Researcher: How does a small protein grip a helical surface where leucines and prolines lie among histidines and arginines? It has to cover nonpolar atoms while accommodating their polar and charged neighbours. The target is an endonuclease domain-containing protein from Tsukamurella ocularis.

Target sequence: MRAVLAEADGGAESPPETHVRLLLHRAGLTTFATQIVIDGGRYRLDLGAQACKVAVEYDGRDHADPAQQSLDATRRNTLRHEYGWEVIVVTAKILAEGSDELLRQVRSALDGRAAAAA

Starting minibinder: MTLEEAIALLTPDQREEYGDLGIIAIEFHEDGRLSDREFIAYVNYLEGVIKAQGARNLAEARAREANQ

Here is the predicted structure of the unmutated complex.
Amino acid sequence: MRAVLAEADGGAESPPETHVRLLLHRAGLTTFATQIVIDGGRYRLDLGAQACKVAVEYDGRDHADPAQQSLDATRRNTLRHEYGWEVIVVTAKILAEGSDELLRQVRSALDGRAAAAA
Amino acid sequence: MTLEEAIALLTPDQREEYGDLGIIAIEFHEDGRLSDREFIAYVNYLEGVIKAQGARNLAEARAREANQ
Repeated sequence: MRAVLAEADGGAESPPETHVRLLLHRAGLTTFATQIVIDGGRYRLDLGAQACKVAVEYDGRDHADPAQQSLDATRRNTLRHEYGWEVIVVTAKILAEGSDELLRQVRSALDGRAAAAA
Repeated sequence: MTLEEAIALLTPDQREEYGDLGIIAIEFHEDGRLSDREFIAYVNYLEGVIKAQGARNLAEARAREANQ
């Protein structure tokens, strides 16, 4: 039996990311797609609603190296300011406290973006 | 945990505490939106989430009793 954890996961989702997807689905927010490509592949979103440009990203990096944290923040700011996406970051703490805060933030973003797009 | 064991744990008749998340996870797996490996890993994760929530609920109940 092979023990290679990433063998079948050419982009495989971690359990907390799966949890986020399922929580959104349970709430009726079924327009979120995985692996959205932006600017010819320069950026990729793990989970997003393309029409409204709302992304949801799980960040569980309690011990992530500071350079990687800075790169992630820069990437998110670029997505927001250059490409017009609203990026909602979900932490392990938010998920541990239940889904209410996650859903509140996501619904608020979707409502605001739908009104603007109209 | 095997795939069959994971499916059995999520059925509503056996694990009410999983609720709609169990049903949705099975649906995602059947639809190909979760691989076998992702599904099994999620079931293990969800059991941990349920246990953690139970521990918090008990602690909160004890705190309310202490304040009365």

Modeller: All structures and outcomes here are computed predictions, untested by experiment. The binder's second helix lays Asp20, Leu21, Ile24 and Phe28 along a target patch of Arg21, Leu22, Leu23, His25 and Arg26. After a loop, its third helix brings Glu38, Tyr42 and Tyr45 against the target stretch from Ala12 to Leu22. Each variant is compared with the reference, the best design so far.

Researcher: Does Leu21Arg/Arg33Glu in the binder strengthen binding?

Modeller: No, predicted binding gets much weaker. Binder Leu21 rests against target Leu22, Leu23 and Arg26, and the backbone of loop residue Arg33 hydrogen-bonds to target Arg21. The variant cannot be placed reliably. A positive charge may be unwelcome among leucines and another arginine, though either edit could contribute.

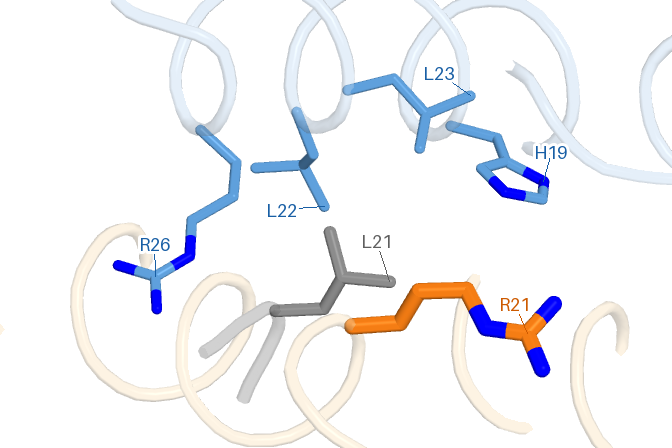
Leu21Arg near target Leu22, Leu23 and Arg26, with the old side chain gray, the new one orange and target residues blue. In every panel, a dashed line is a polar contact in that particular model; the discussion ignores those that don't recur across predictions.

Researcher: Say we put in Leu21Glu/Ile24Glu. Gain, loss, or no real change?

Modeller: A predicted loss. Binder Glu21 forms a salt bridge with target Arg26 but gives up the leucines, and position 24 loses target His25. The bridge probably does not repay the lost nonpolar packing.

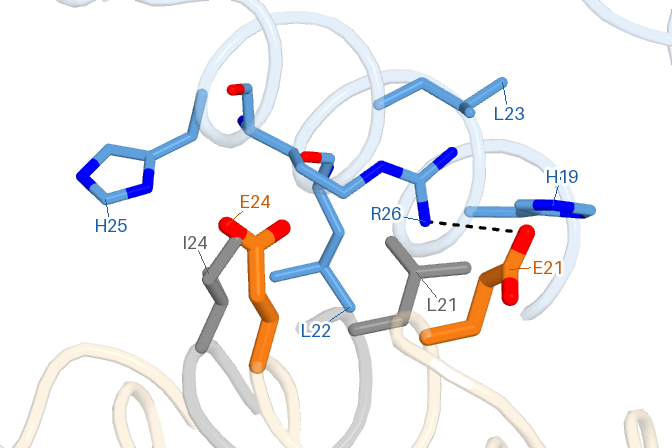
Leu21Glu/Ile24Glu beside target Leu22, Leu23, His25 and Arg26.

Researcher: Verdict on Arg33Leu/Asn67Gln?

Modeller: Beneficial in the prediction, so this becomes the reference. Binder Leu33 keeps the backbone hydrogen bond to target Arg21, and position 67 makes no lasting contact either way. At target Arg26, binder Glu17 gains a backbone hydrogen bond while Asp20 stops packing. Binder Arg56 also loses its bond to target Ala96. These exchanges do not clearly explain the gain.

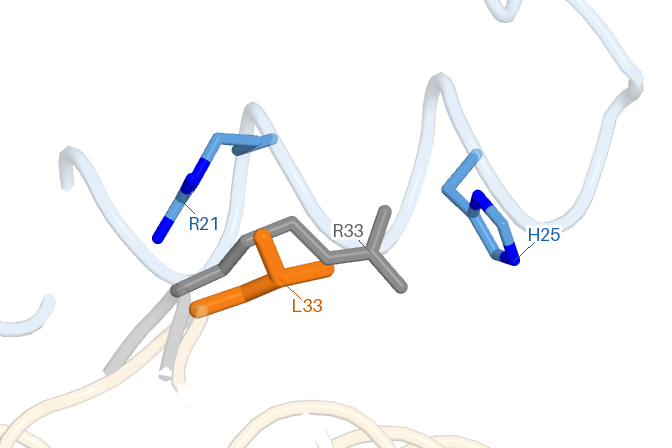
Arg33Leu near target Arg21 and His25.

Researcher: Does Leu21Phe/Leu34Phe weaken binding?

Modeller: Yes, predicted binding falls sharply. Binder Leu21 covers the target leucines, while Leu34 in the loop leans on target Thr18. With both enlarged, no dependable arrangement emerges. Crowding is possible, but this pair cannot show which ring, if either alone, is responsible.

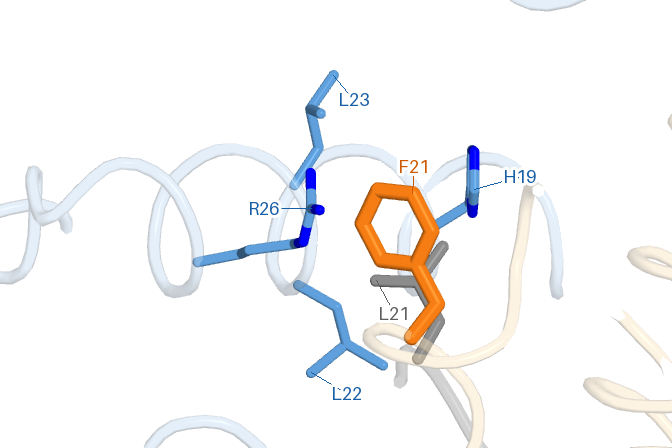
Leu21Phe among target His19, Leu22, Leu23 and Arg26.

Researcher: Is binding lower or higher after Leu21Ile/Tyr42Phe?

Modeller: Lower, as modelled. Binder Ile21 keeps the target leucines but misses Arg26, which also loses its backbone bond from binder Glu17. Branching nearer the backbone may shorten the side chain's reach. Binder Phe42 packs as before but lacks the hydroxyl that bonds to target His19; binder Tyr45 bonds there instead.

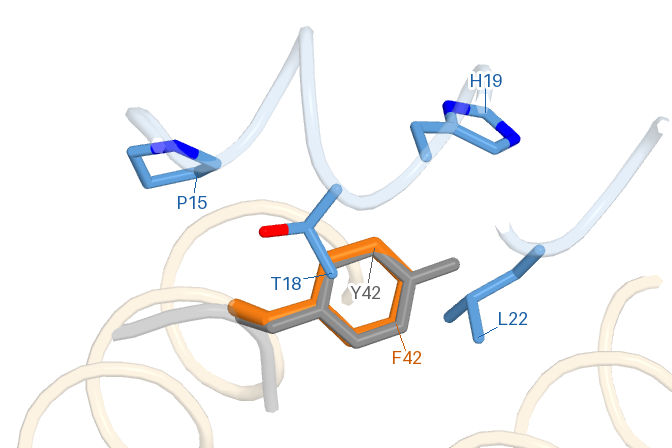
Tyr42Phe against target Pro15, Thr18, His19 and Leu22.

Researcher: Is binding impaired by Glu38Arg/Tyr42Phe?

Modeller: Yes, the prediction is severe impairment, with no trustworthy placement. In the reference, binder Glu38 touches target Ala12 and hydrogen-bonds to the backbone of Glu13. A carboxylate can accept a bond from a backbone amide and arginine cannot, which may matter alongside the missing hydroxyl at binder position 42.

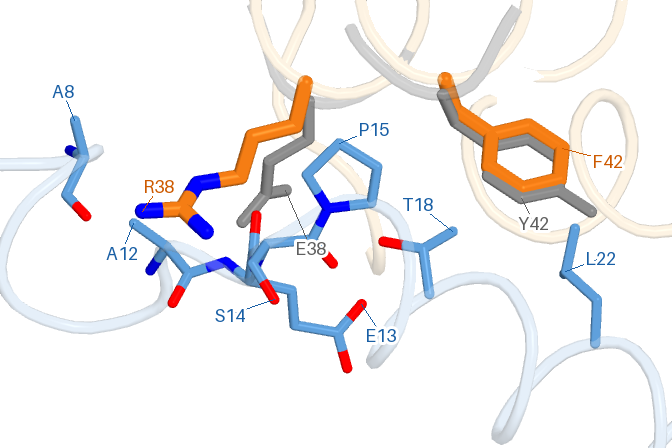
Glu38Arg/Tyr42Phe laid onto the earlier design's pose, near target Ala12, Glu13, Pro15 and Thr18.

Researcher: Does Glu17Ser/Tyr45Gln/Leu46Gln strengthen binding?

Modeller: No, computed binding is far weaker. Binder Ser17 loses glutamate's salt bridge and backbone bond to target Arg26. Binder Tyr45 spans target Pro15, Pro16 and His19, whereas glutamine reaches only Pro15. Position 46 loses a marginal touch on target His19. Aromatic rings pack well on proline, so losing one plausibly adds to the damage.

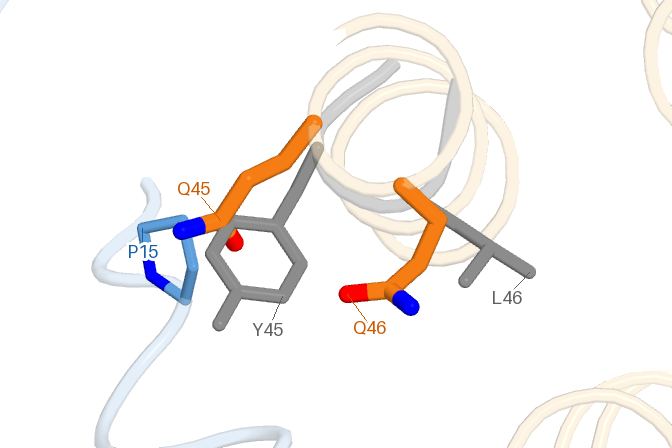
Tyr45Gln/Leu46Gln near target Pro15, with the old binder laid onto the new pose.

Researcher: Suppose we introduce Gly19Ala/Tyr42Phe. Gain, loss, or no real change?

Modeller: A predicted gain, and both edits join the reference. Binder Phe42 packs against target Thr18, His19 and Leu22, giving up Pro15 and the hydrogen bond. Target Arg26 gains a salt bridge with binder Asp20 but loses contact with Leu21. Binder Ala19 has no steady partner on the target; it may stabilize the second helix, since alanine favors helices more than glycine does. Neither edit can take sole credit.

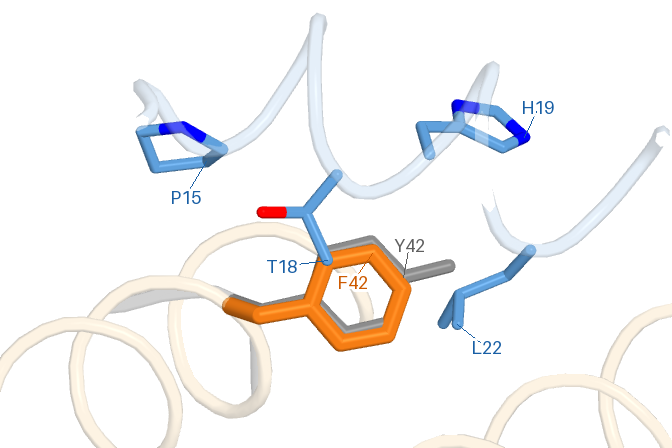
Tyr42Phe beside target Pro15, Thr18, His19 and Leu22.

Researcher: What is the verdict on Ala41Phe/Tyr45Gln?

Modeller: Strongly detrimental to predicted binding. Binder Ala41 only grazes target Pro15, while Tyr45 covers target Pro15 and Pro16 and hydrogen-bonds to His19. The variant's position is uncertain, but a ring one helical turn earlier apparently cannot substitute for the tyrosine.

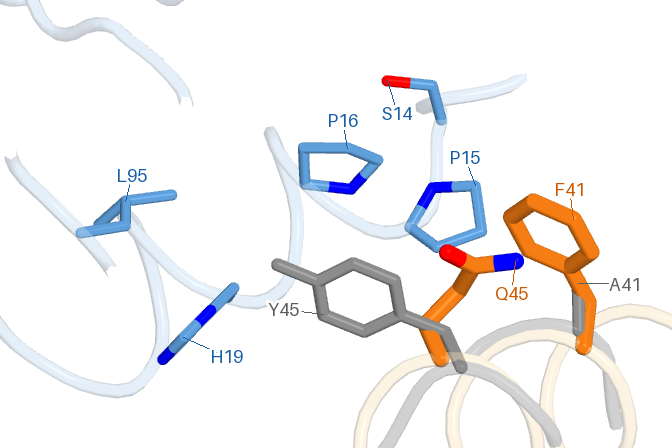
Ala41Phe/Tyr45Gln laid onto the earlier design's pose, near target Pro15, Pro16 and His19.

Researcher: Does Glu16Val/Asp20Arg/Leu21Arg weaken binding?

Modeller: Yes, greatly, according to the prediction, and no reliable complex results. Binder Glu16 brushes target Arg26, Asp20 pairs with it, and Leu21 covers the target leucines. Removing acids and adding arginines here probably turns attraction into repulsion.

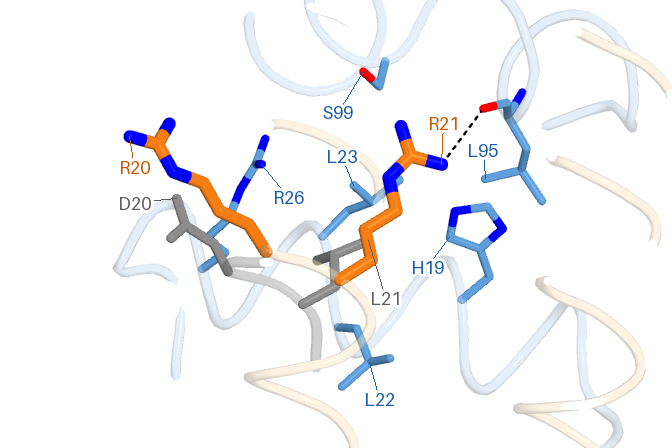
Asp20Arg/Leu21Arg near target Leu22, Leu23 and Arg26.

Researcher: After Leu21Glu/Ile24Phe, is binding lower or higher?

Modeller: It is predicted to be much lower. Binder Glu21 leaves target Leu22 and Leu23 to hydrogen-bond with His19, and binder Phe24 misses target His25. Binder Glu17 also loses packing against target Leu23 and Arg26. Again, a polar bond seems poor compensation for uncovering the leucines.

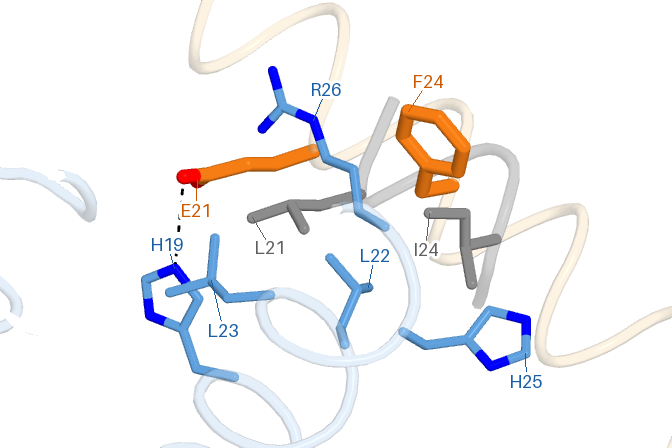
Leu21Glu/Ile24Phe beside target His19, Leu22, Leu23, His25 and Arg26.

Researcher: Is binding impaired by Glu17Ser/Glu38Gly/Arg56Pro?

Modeller: Yes, heavily, in the prediction. Binder Glu17 contacts target Leu23, Arg26 and Ser99; serine manages only a hydrogen bond to Arg26, and the salt bridges from binder positions 17 and 20 vanish. Gly38 and Pro56 lose bonds to the target backbone at Glu13 and Ala96, respectively, and both could destabilize the third helix.

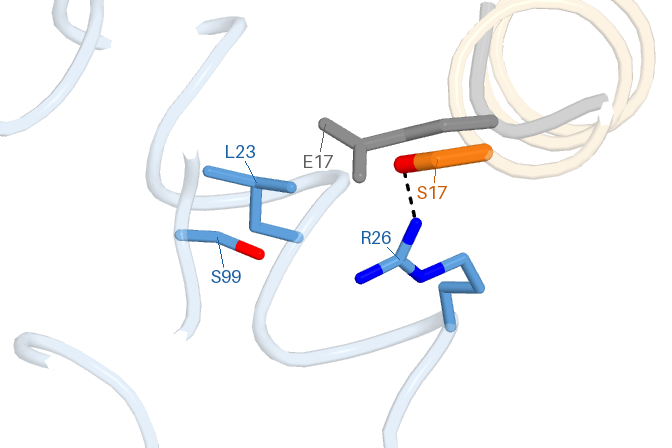
Glu17Ser near target Leu23, Arg26 and Ser99.

Researcher: Does Glu16Thr/Phe28Ala/Glu38Lys make binding stronger?

Modeller: No, it is expected to be far weaker, and the binder finds no convincing placement. Binder Phe28 lies across target Arg21, Leu22 and His25, a surface alanine is probably too small to cover. Lysine cannot accept the hydrogen bond that binder Glu38 makes with the target backbone. Binder Glu16 has little contact to lose.

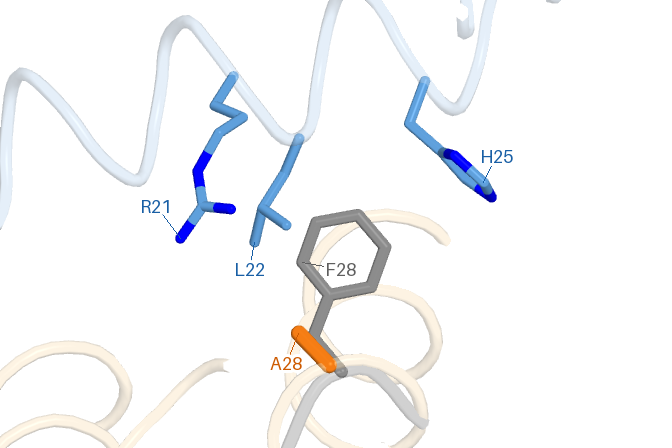
Phe28Ala laid onto the earlier design's pose, beside target Arg21, Leu22 and His25.

Researcher: Say the binder carries Glu17Leu/Phe42Ile. Gain, loss, or little change?

Modeller: A large predicted loss, with the binding geometry unresolved. Leucine cannot reproduce binder Glu17's salt bridge to target Arg26 or hydrogen bond to Ser99. Isoleucine may also fail to span target Thr18, His19 and Leu22 as the ring does.

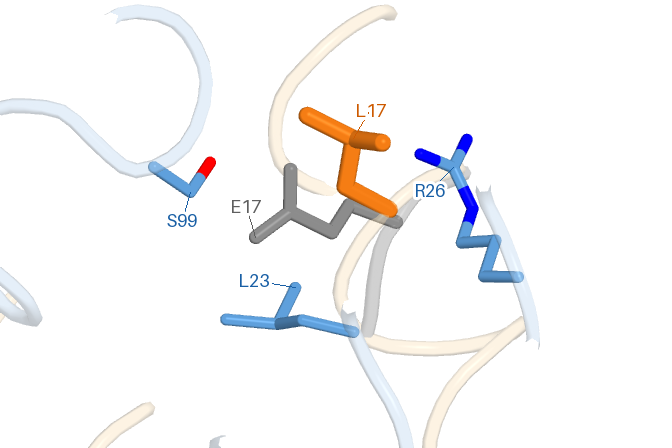
Glu17Leu laid onto the earlier design's pose, near target Leu23, Arg26 and Ser99.

Researcher: And the verdict on Ala25Lys/Glu38Leu?

Modeller: Very detrimental, as computed, leaving no credible docking. Binder Ala25 just reaches target Leu22, so lysine could bring bulk and charge to a nonpolar spot. Leucine at binder position 38 has no side-chain group to bond with the backbone of target Glu13.

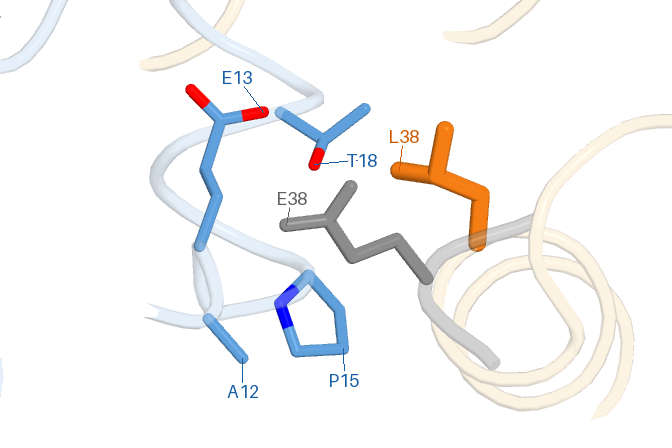
Glu38Leu laid onto the earlier design's pose, near target Ala12, Glu13, Pro15 and Thr18.

Researcher: Does Leu33Ala/Leu34Val weaken binding?

Modeller: No, predicted binding looks about the same, and the reference stays. Binder Ala33 retains the backbone bond to target Arg21, which needs no particular side chain. Binder Val34 loses target Thr18 and only skims Arg21, suggesting that this loop packing is dispensable.

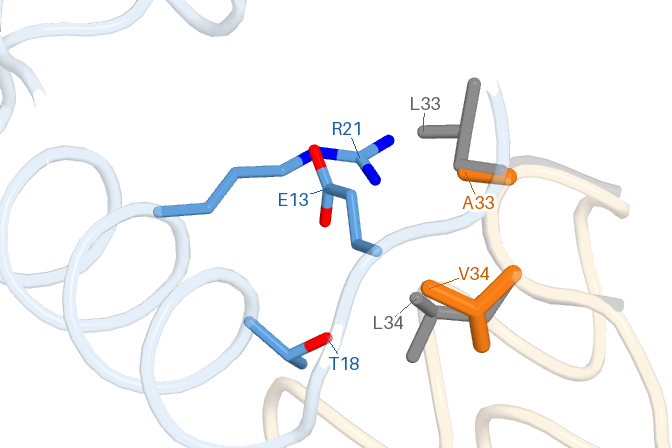
Leu33Ala/Leu34Val near target Glu13, Thr18 and Arg21.

Researcher: Is binding lower or higher with Phe28Met/Leu33Val?

Modeller: Much lower, by prediction. Binder Met28 keeps target Leu22 and His25 but loses Arg21, although Val33 preserves the backbone bond. The binder shifts, and its Glu17 loses packing and the bond to target Ser99. The flat, rigid ring may seat the helix better than flexible methionine.

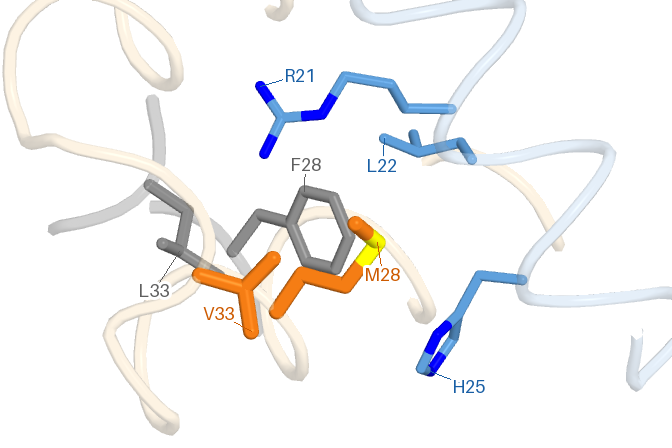
Phe28Met/Leu33Val beside target Arg21, Leu22 and His25.

Researcher: Is binding impaired by Leu21Phe/Leu33Arg/Glu47Ser?

Modeller: Not at all; predicted binding is enhanced, and these edits are kept. Binder Phe21 holds target Leu22 and Leu23 and extends to His19 and Arg26. Binder Arg33 keeps the backbone bond, and position 47 makes no lasting contact. The broader packing plausibly outweighs binder Glu17's loss of its salt bridge and its contacts with target Leu23 and Ser99. The earlier loss with Leu21Phe may therefore reflect Leu34Phe or the different background.

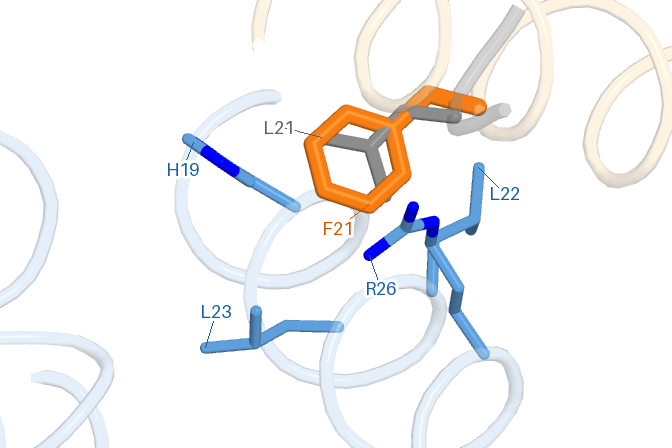
Leu21Phe against target His19, Leu22, Leu23 and Arg26.

Researcher: Which design is best overall?

Modeller: That last variant, which carries Gly19Ala/Leu21Phe/Tyr42Phe/Glu47Ser/Asn67Gln, with position 33 back to arginine. It is predicted to bind far better than the start, with a confidently modelled interface.

Final sequence: MTLEEAIALLTPDQREEYADFGIIAIEFHEDGRLSDREFIAFVNYLSGVIKAQGARNLAEARAREAQQ

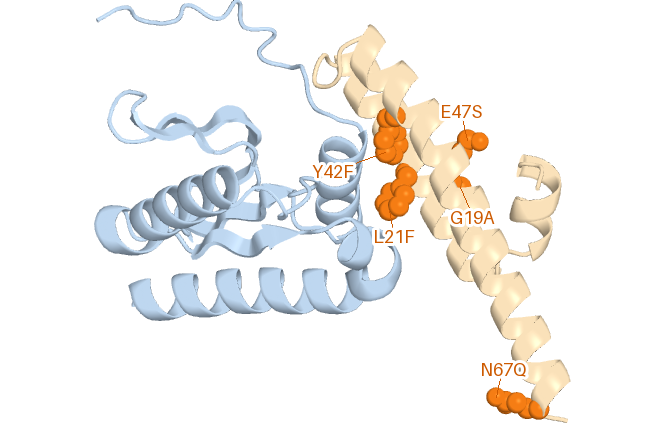
The whole final complex, with the target pale blue, the binder pale orange and side chains that differ from the start as orange spheres.

Researcher: What does this target want from a binder?

Modeller: The predictions favor a nonpolar, largely aromatic centre: binder Phe21, Ile24, Phe28 and Phe42 around target Leu22, with Tyr45 over target Pro15, Pro16 and His19. At the edges they favor acids, with binder Glu17 and Asp20 beside target Arg26, and Glu38 bonding to the backbone of target Glu13. Binder Arg37 pairs with target Asp9 and binder Arg56 bonds to target Ala96, while loop position 33 works through its backbone and accepts varied side chains.

Because the edits come in groups, individual roles remain inferences. Still, the predictions argue against charge at binder position 21, positive side chains facing target Arg26, replacing binder Glu17 or Glu38, and removing the rings at binder positions 28, 42 and 45.